# Side-chain swaps in a minibinder against Mini-ribonuclease 3

The target is Mini-ribonuclease 3 from Paenibacillaceae.

Target sequence: MNGREEGSALLFHLPAKPPQLMNPVVLAYIGDAVYELLVRQYLISLPNQKSNHLHREATRYVSAKGQRAVLERWQPHLTEEEADVVRRGRNAKSGNPPKNADPADYRLATALESLVGYLYYEGRTGRLHELLRIGLGEEGSS

Starting binder sequence: SRAEVRRLQRGFAAASRADRDQVLVVLRAAAAGETGEEVDRDEERLGRLHNERRSYKEQLYAQ

Here is the predicted structure of the unmutated complex.
């Protein structure tokens, strides 16, 4: 198992609360940045690095609809703990989304980001990579 | 307080699985009982800001 490679997770400041007690929207706040970083790392690892290609491919994964689709692919693989984090993020009191947004897409995108932020603060980078492989359509490579 | 959070984090990491689960139950129940109205209002405000930022990001990525 490779998870002991604790390369820098870019975690220089611990959160002021245990992640289990953090507001799910605050978890999504950091998870949005972490998820986009990980998506960009994945795309840059592929041969075509032209800017318009990177931009269009990133859109597939970081849009609200794209994040909902990724989360749906993760769901059968989540542990009980992870599913609880997703549920709390989905049910958070987020207020109304913009009028043209699909509220379910926004809630589920936030739920994905809550889980990403949670796993990030827990130091579970290997698990994050495993879930990204599942969600981004990688063909079983670990 | 930050000091209190650090103590909880250290105790939580050192606890057995059963003890960790029980600590979470107690901590969540206490948090839910103390500042529910303020916590709810703050969560909704953060969520609105998060949704607004997502809307701007959606526009950027759509173009």
């Amino acid at each position: 198992m490779n998870g002991r490679e604790e390369g820098s997770a870019l975690l220089f400041h611990l959160p002021a609360k245990p992640p289990q007690l953090m507001n799910p929207v605050v978890l999504a706040y950091i998870g949005d940045a972490v998820y986009e970083l990980l998506v960009r790392q994945y795309l840059i690892s592929l041969p075509n690095q032209k800017s318009n290609h990177l931009h269009r491919e990133a859109t597939r994964y970081v849009s609200a609809k794209g994040q909902r689709a990724v989360l749906e692919r993760w769901q059968p693989h989540l542990t009980e703990e992870e599913a609880d984090v997703v549920r709390r993020g989905r049910n958070a009191k987020s207020g109304n989304p913009p009028k043209n947004a699909d509220p379910a897409d926004y809630r589920l995108a936030t739920a994905l980001e809550s889980l990403v932020g949670y796993l990030y603060y827990e130091g579970r980078t290997g698990r994050l990579h495993e879930l990204l492989r599942i969600g981004l359509g990688e063909e079983g490579s670990s | 307080s930050r000091a209190e959070v650090r103590r909880l984090q250290r105790g939580f990491a050192a606890a057995s699985r059963a003890d960790r689960d029980q600590v979470l139950v107690v901590l969540r129940a206490a948090a839910a009982g103390e500042t529910g109205e303020e916590v709810d209002r703050d969560e909704e405000r953060l969520g609105r800001l998060h949704n607004e930022r997502r809307s701007y990001k959606e526009q950027l990525y759509a173009q």

All structures here, and all gains, losses and ties in binding, are computed rather than measured.

## 1. Asp40Tyr and Gly47Thr

With Asp40Tyr and Gly47Thr, the modelled interface is less stable, and the starting design remains the reference. In the binder's second helix, Asp40 forms a salt bridge with target Lys93, while Gly47 grazes target Val25 and Ser94. The mutant cannot be placed reliably. Lost charge, crowding at 47, or both could be responsible.

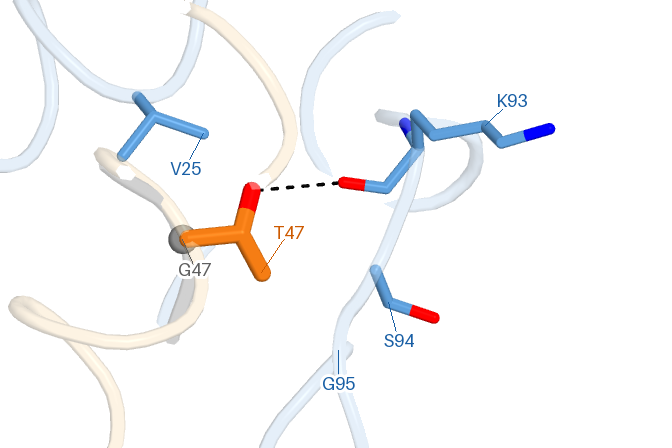
Gly47Thr near Val25, Lys93 and Ser94, with the old side chain gray, the new one orange and target residues blue. The close-ups each come from a single predicted structure, whose polar contacts are dashed; some don't hold up in repeat predictions, and the text doesn't count them.

## 2. Leu60Thr

The Leu60Thr mutant is predicted to bind about as well as the reference and is not kept. Both side chains only brush target His55, so this position probably contributes little. Elsewhere, binder Arg54 picks up contacts with target Val62 and Ala64, without evident benefit.

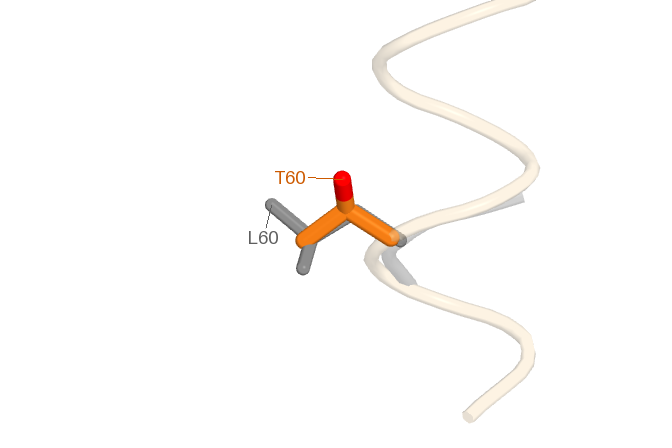
Leu60Thr, with no target residue close enough to draw.

## 3. Glu58Arg

Glu58Arg weakens the computed interaction and is dropped. Binder Glu58 rests against target Ser63 and hydrogen bonds to the backbone of Ala64. Arginine yields no dependable pose, perhaps because it is longer and cannot accept a hydrogen bond from a backbone amide.

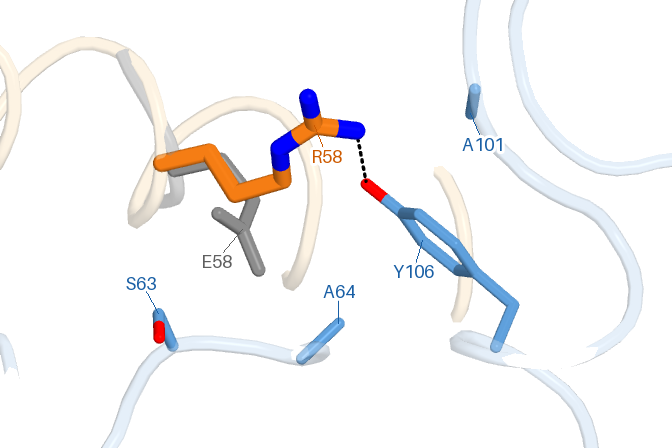
Glu58Arg beside target Ser63, Ala64 and Tyr106.

## 4. Leu60Ile

Predicted binding is preserved under Leu60Ile, and the reference stands. Isoleucine skims target His55 just as leucine does. Polar and hydrophobic replacements fare alike here, as expected at the margin of an interface.

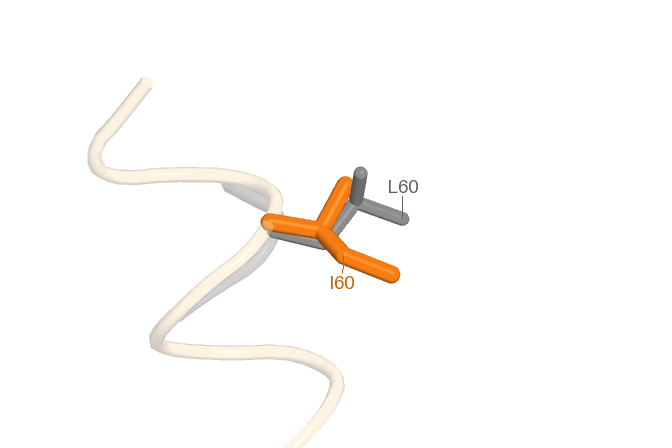
Leu60Ile, with no target residue within drawing range.

## 5. Asn51Tyr

Asn51Tyr is expected to leave binding about as it is, and is not adopted. Binder Asn51 lies against target Pro97 and Tyr106, and the ring extends that contact to Ser94 and Asn96. Meanwhile, binder Arg53 loses its salt bridge to target Asp32, so gains and losses may cancel.

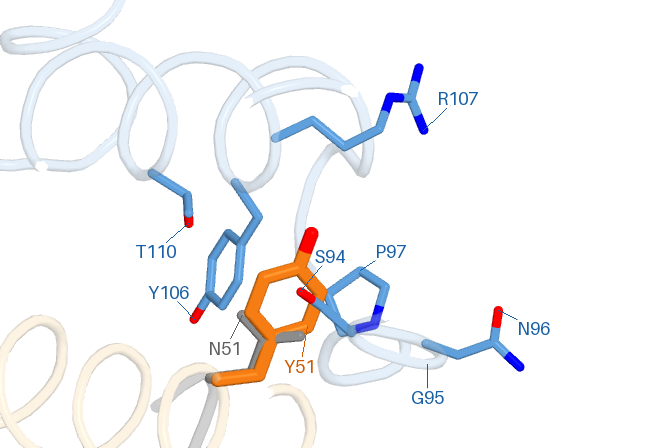
Asn51Tyr among target Ser94, Asn96, Pro97 and Tyr106.

## 6. Glu58Phe

After Glu58Phe, the predicted interface is less stable, so the reference holds. Phenylalanine cannot make glutamate's hydrogen bond to the target's Ala64 backbone, and the mutant finds no convincing pose. Together with the arginine result, this suggests the site prefers a modestly sized acceptor.

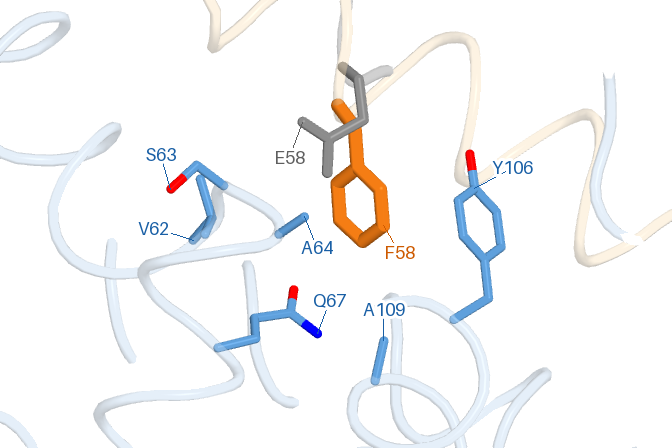
Glu58Phe near target Ser63, Ala64 and Gln67.

## 7. Arg54Thr

The Arg54Thr mutant binds worse than the reference in the model and is set aside. Binder Arg54 lies along target Tyr106 and forms a salt bridge with Glu113. Threonine has neither the reach nor the charge for this, which may be why the mutant's placement is uncertain.

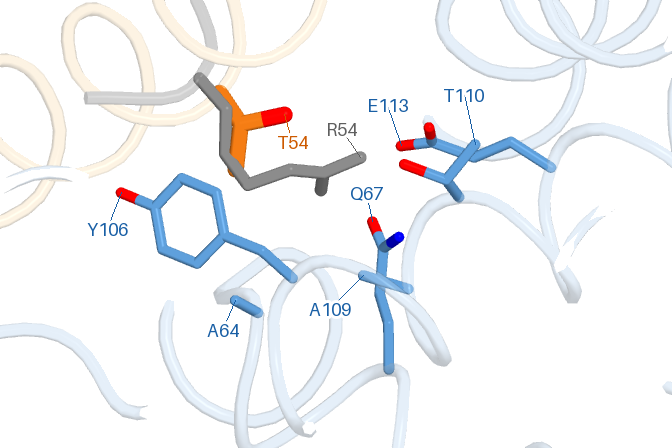
Arg54Thr facing target Tyr106, Thr110 and Glu113.

## 8. Glu43Trp

Glu43Trp greatly strengthens the computed interaction, and this mutant becomes the reference. Binder Glu43 touches target Asn23, Ala92 and Lys93, hydrogen bonding to the Lys93 backbone. Tryptophan instead settles against target Asn23 and Val26.

The pose also shifts. Asp19 and Val23 of the binder's first helix now meet target Tyr29, binder Glu44 lies against target Ser94, and binder Arg28 is no longer near the like-charged target Arg88. The gain may owe more to this repositioning than to the indole's own contacts.

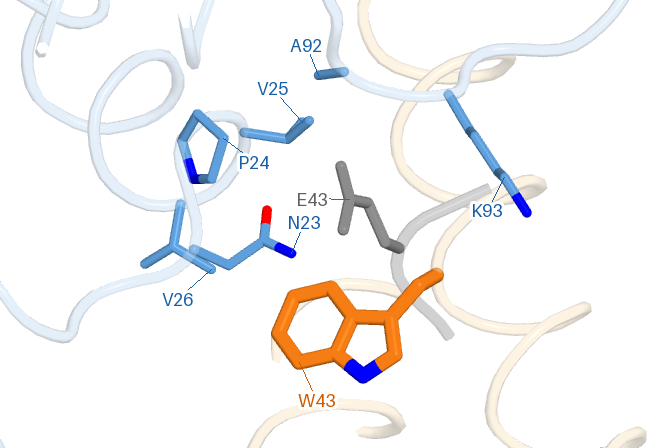
Glu43Trp near target Asn23, Val26, Ala92 and Lys93.

## 9. Asn51Ile

Predicted binding is severely impaired under Asn51Ile, which is discarded. In the current pose, binder Asn51 sits against target Pro98 and Tyr106, whereas the mutant has no trustworthy pose. Tyrosine is tolerated in the earlier background, so size alone is an unlikely cause; isoleucine's branching near the backbone may fit poorly.

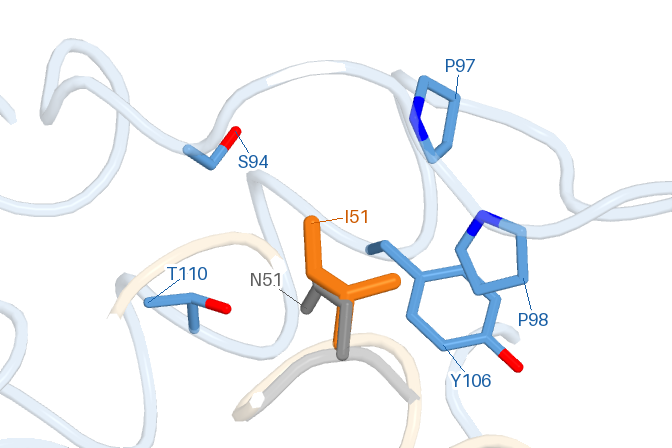
Asn51Ile beside target Ser94, Pro98 and Tyr106.

## 10. Leu46Trp and Lys57Leu

Leu46Trp with Lys57Leu is expected to weaken binding sharply, and neither is kept. Binder Leu46 leans on target Val25, while binder Lys57 bridges the target's acidic Asp32 and Glu36 and touches Val62. No reliable complex emerges. Added bulk at 46 and lost charge at 57 are both plausible causes, and this mutant cannot separate them.

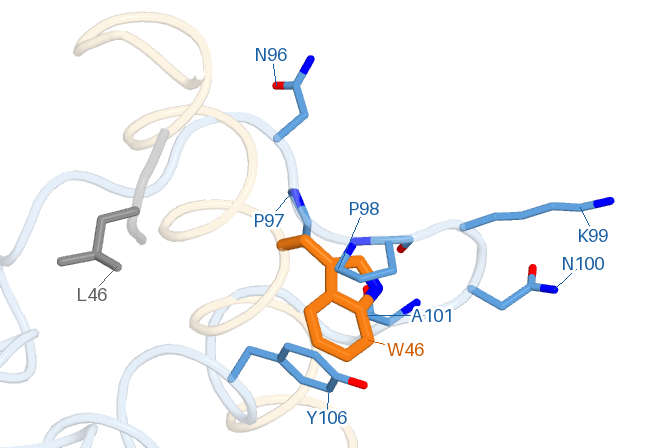
Leu46Trp near target Pro97, Pro98 and Tyr106, with the mutant laid onto the earlier design's pose.

## 11. Tyr61Trp

The modelled interface after Tyr61Trp is far less stable, leaving the reference unchanged. Near the binder's C-terminus, Tyr61 hydrogen bonds to target Glu36 and Arg40, and its backbone bonds to His55 and Thr59. It also nestles against target Ala58, Thr59 and Val62. Tryptophan is larger and lacks the hydroxyl, either of which could explain why no clear pose is found.

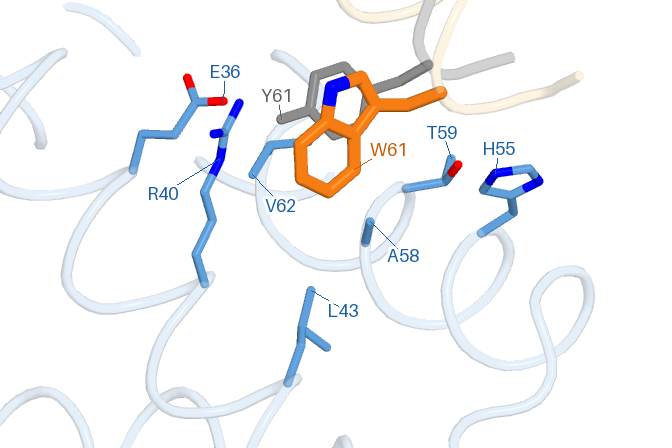
Tyr61Trp among target Glu36, Arg40, His55, Thr59 and Val62.

## 12. Arg54Ala and Leu60Arg

The mutant carrying Arg54Ala and Leu60Arg is predicted to bind far worse than the reference and is dropped. Binder Arg54 now hydrogen bonds to target Gln67 and Thr110, lies against Tyr106 and Ala109, and pairs with Glu113. Binder Leu60 makes no lasting contact. The mutant cannot be positioned with confidence. Earlier single swaps make Arg54Ala the likelier cause, though Leu60Arg is untested alone.

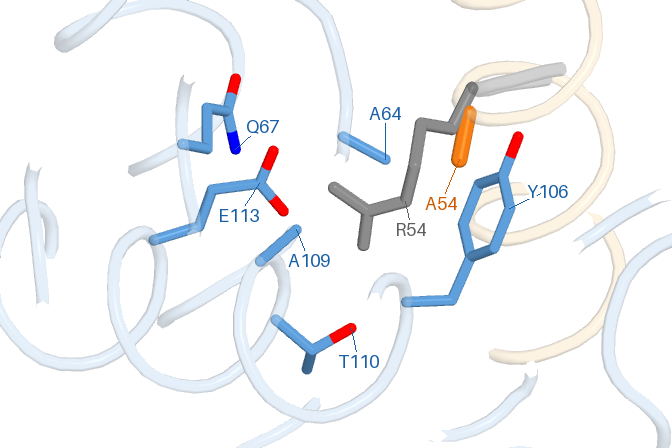
Arg54Ala facing target Gln67, Tyr106, Thr110 and Glu113.

## 13. His50Phe

His50Phe greatly weakens the computed interaction and is not retained. Binder His50 fits against target Val25 and Ala28 while hydrogen bonding to Glu113. Phenylalanine gives no settled pose. It offers a ring but no donor, which probably leaves that target carboxylate short of a partner.

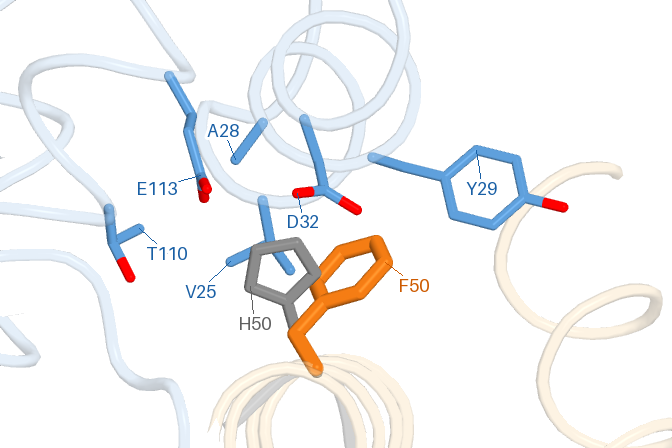
His50Phe near target Val25, Ala28 and Glu113.

## 14. Asp19Thr and Glu58Asp

Predicted binding improves under Asp19Thr and Glu58Asp, and the pair enters the reference. Binder Thr19 lies against target Tyr29, as aspartate did. Binder Asp58 keeps the contact with target Ser63 and the hydrogen bond to the Ala64 backbone, but gives up glutamate's contacts with Tyr106. These contacts do not explain the gain, and neither swap can be credited alone.

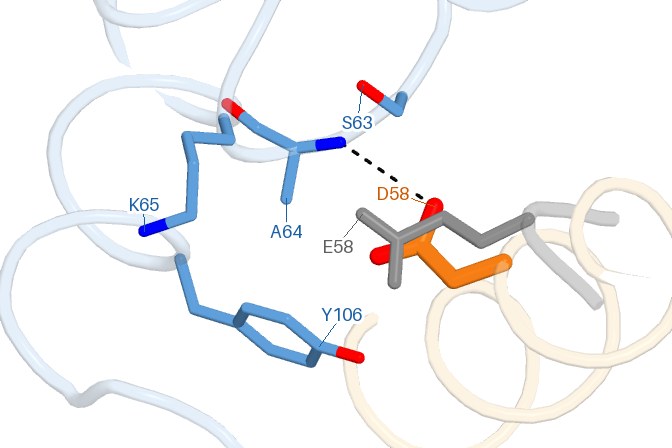
Glu58Asp beside target Ser63, Ala64 and Tyr106.

## 15. Trp43Glu

Trp43Glu is expected to improve binding, and it is carried forward. By now, binder Trp43 rests only on target Asn23. The restored glutamate hydrogen bonds to that residue, and binder Leu27 gains contact with target Val26. Opposite swaps at 43 have thus both helped in the model, suggesting that the preferred side chain depends on the pose and the rest of the sequence.

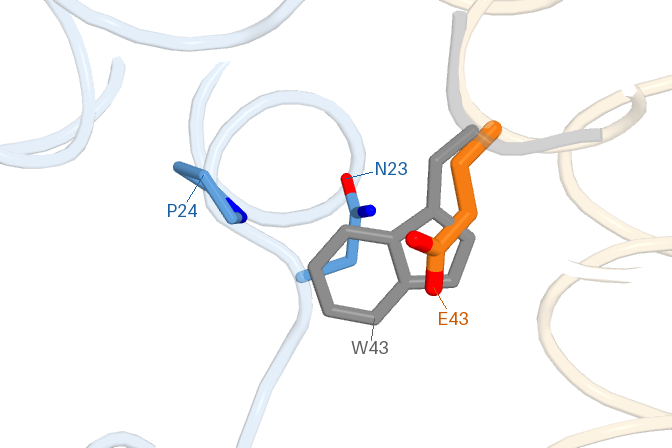
Trp43Glu next to target Asn23 and Pro24.

## 16. Asn51Phe

The modelled interface after Asn51Phe is about as stable as before, so asparagine stays. Binder Asn51 hydrogen bonds to target Ser94 and touches Pro98 and Tyr106. Phenylalanine trades that bond for packing across target Ser94, Asn96, Pro97, Tyr106 and Arg107, while binder Arg54 loses its bond to target Thr110. As with tyrosine, a flat ring seems to fit without adding anything overall.

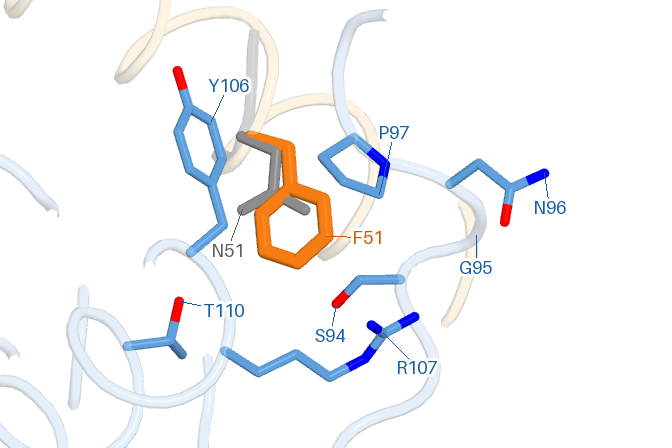
Asn51Phe among target Ser94, Asn96, Pro97, Tyr106 and Arg107.

## 17. Gly47Glu and His50Ile

With Gly47Glu and His50Ile, the binder is predicted to bind far worse than the reference, and both swaps are discarded. Binder Glu47 presses on target Ser94, which glycine only grazes. Binder Ile50 keeps target Val25 but loses Ala28 and the hydrogen bond to Glu113, and binder Tyr61 loses its bond to target Glu36. The missing donor echoes His50Phe, although Gly47Glu may also contribute.

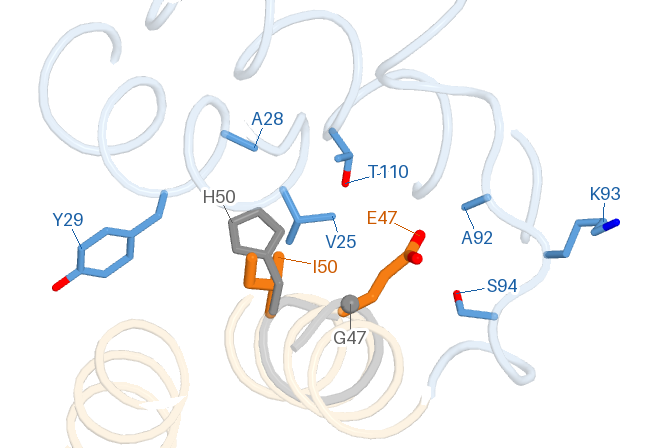
His50Ile and Gly47Glu near target Val25, Ala28, Lys93 and Ser94.

## 18. Thr19Leu and His50Lys

With Thr19Leu and His50Lys, the computed interaction is roughly preserved, and the reference is unchanged. Binder Leu19 takes over threonine's contact with target Tyr29. Binder Lys50 still lies against target Val25 and Ala28, and replaces histidine's hydrogen bond to Glu113 with a salt bridge. This supports the idea that position 50 needs a polar partner for Glu113.

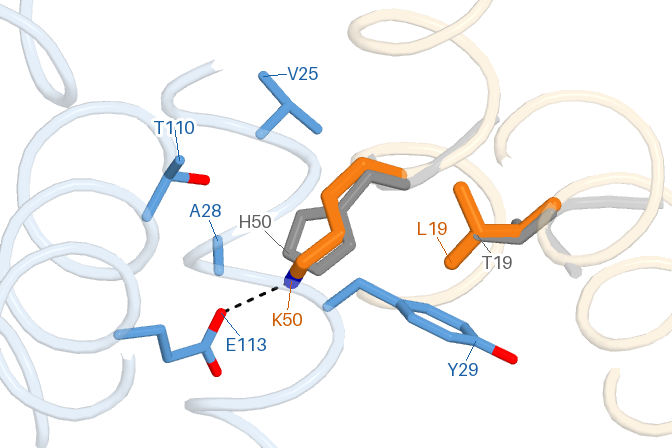
His50Lys and Thr19Leu near target Val25, Ala28, Tyr29 and Glu113.

## The resulting design

The best design is mutant 15, predicted to bind far better than the start. With position 43 back to glutamate, it differs only by Asp19Thr and Glu58Asp.

Final binder sequence: SRAEVRRLQRGFAAASRATRDQVLVVLRAAAAGETGEEVDRDEERLGRLHNERRSYKDQLYAQ

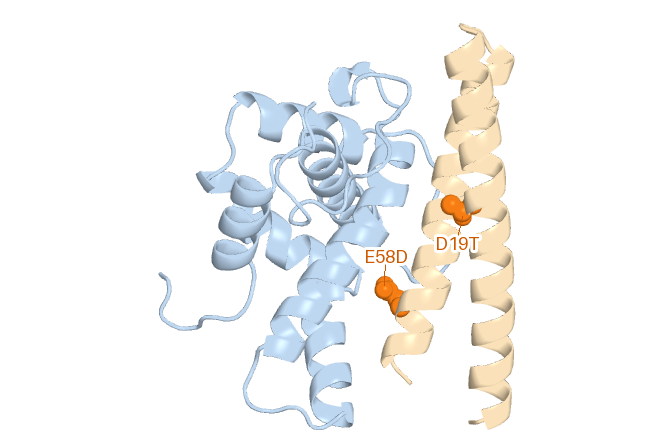
The whole final complex, with the target pale blue, the binder pale orange and side chains that differ from the start as orange spheres.

## What this target wants

The predictions favor a binder whose second helix supplies partners for the target's acidic residues. Arg54 and a donor at 50, histidine or apparently lysine, serve target Glu113. Binder Arg53 pairs with target Asp32 and Lys57 with both Asp32 and Glu36, though neither position is tested alone. Binder Tyr61 combines packing with a hydrogen bond to target Glu36, and a carboxylate at 58 suits the target's Ala64 backbone.

Hydrophobic contact accompanies these polar pairs: binder Leu46 meets target Val25, and the first helix covers target Val26 and Tyr29 through Thr19, Val23 and Leu27. Binder position 51 accepts asparagine or a flat aromatic ring, position 60 tolerates threonine and isoleucine, and the choice at 43 depends on context.

The predictions disfavor nonpolar residues at 50, isoleucine at 51, short side chains at 54, arginine or phenylalanine at 58, and tryptophan at 61. Keeping Gly47 is also prudent, although its replacements appear only alongside other swaps.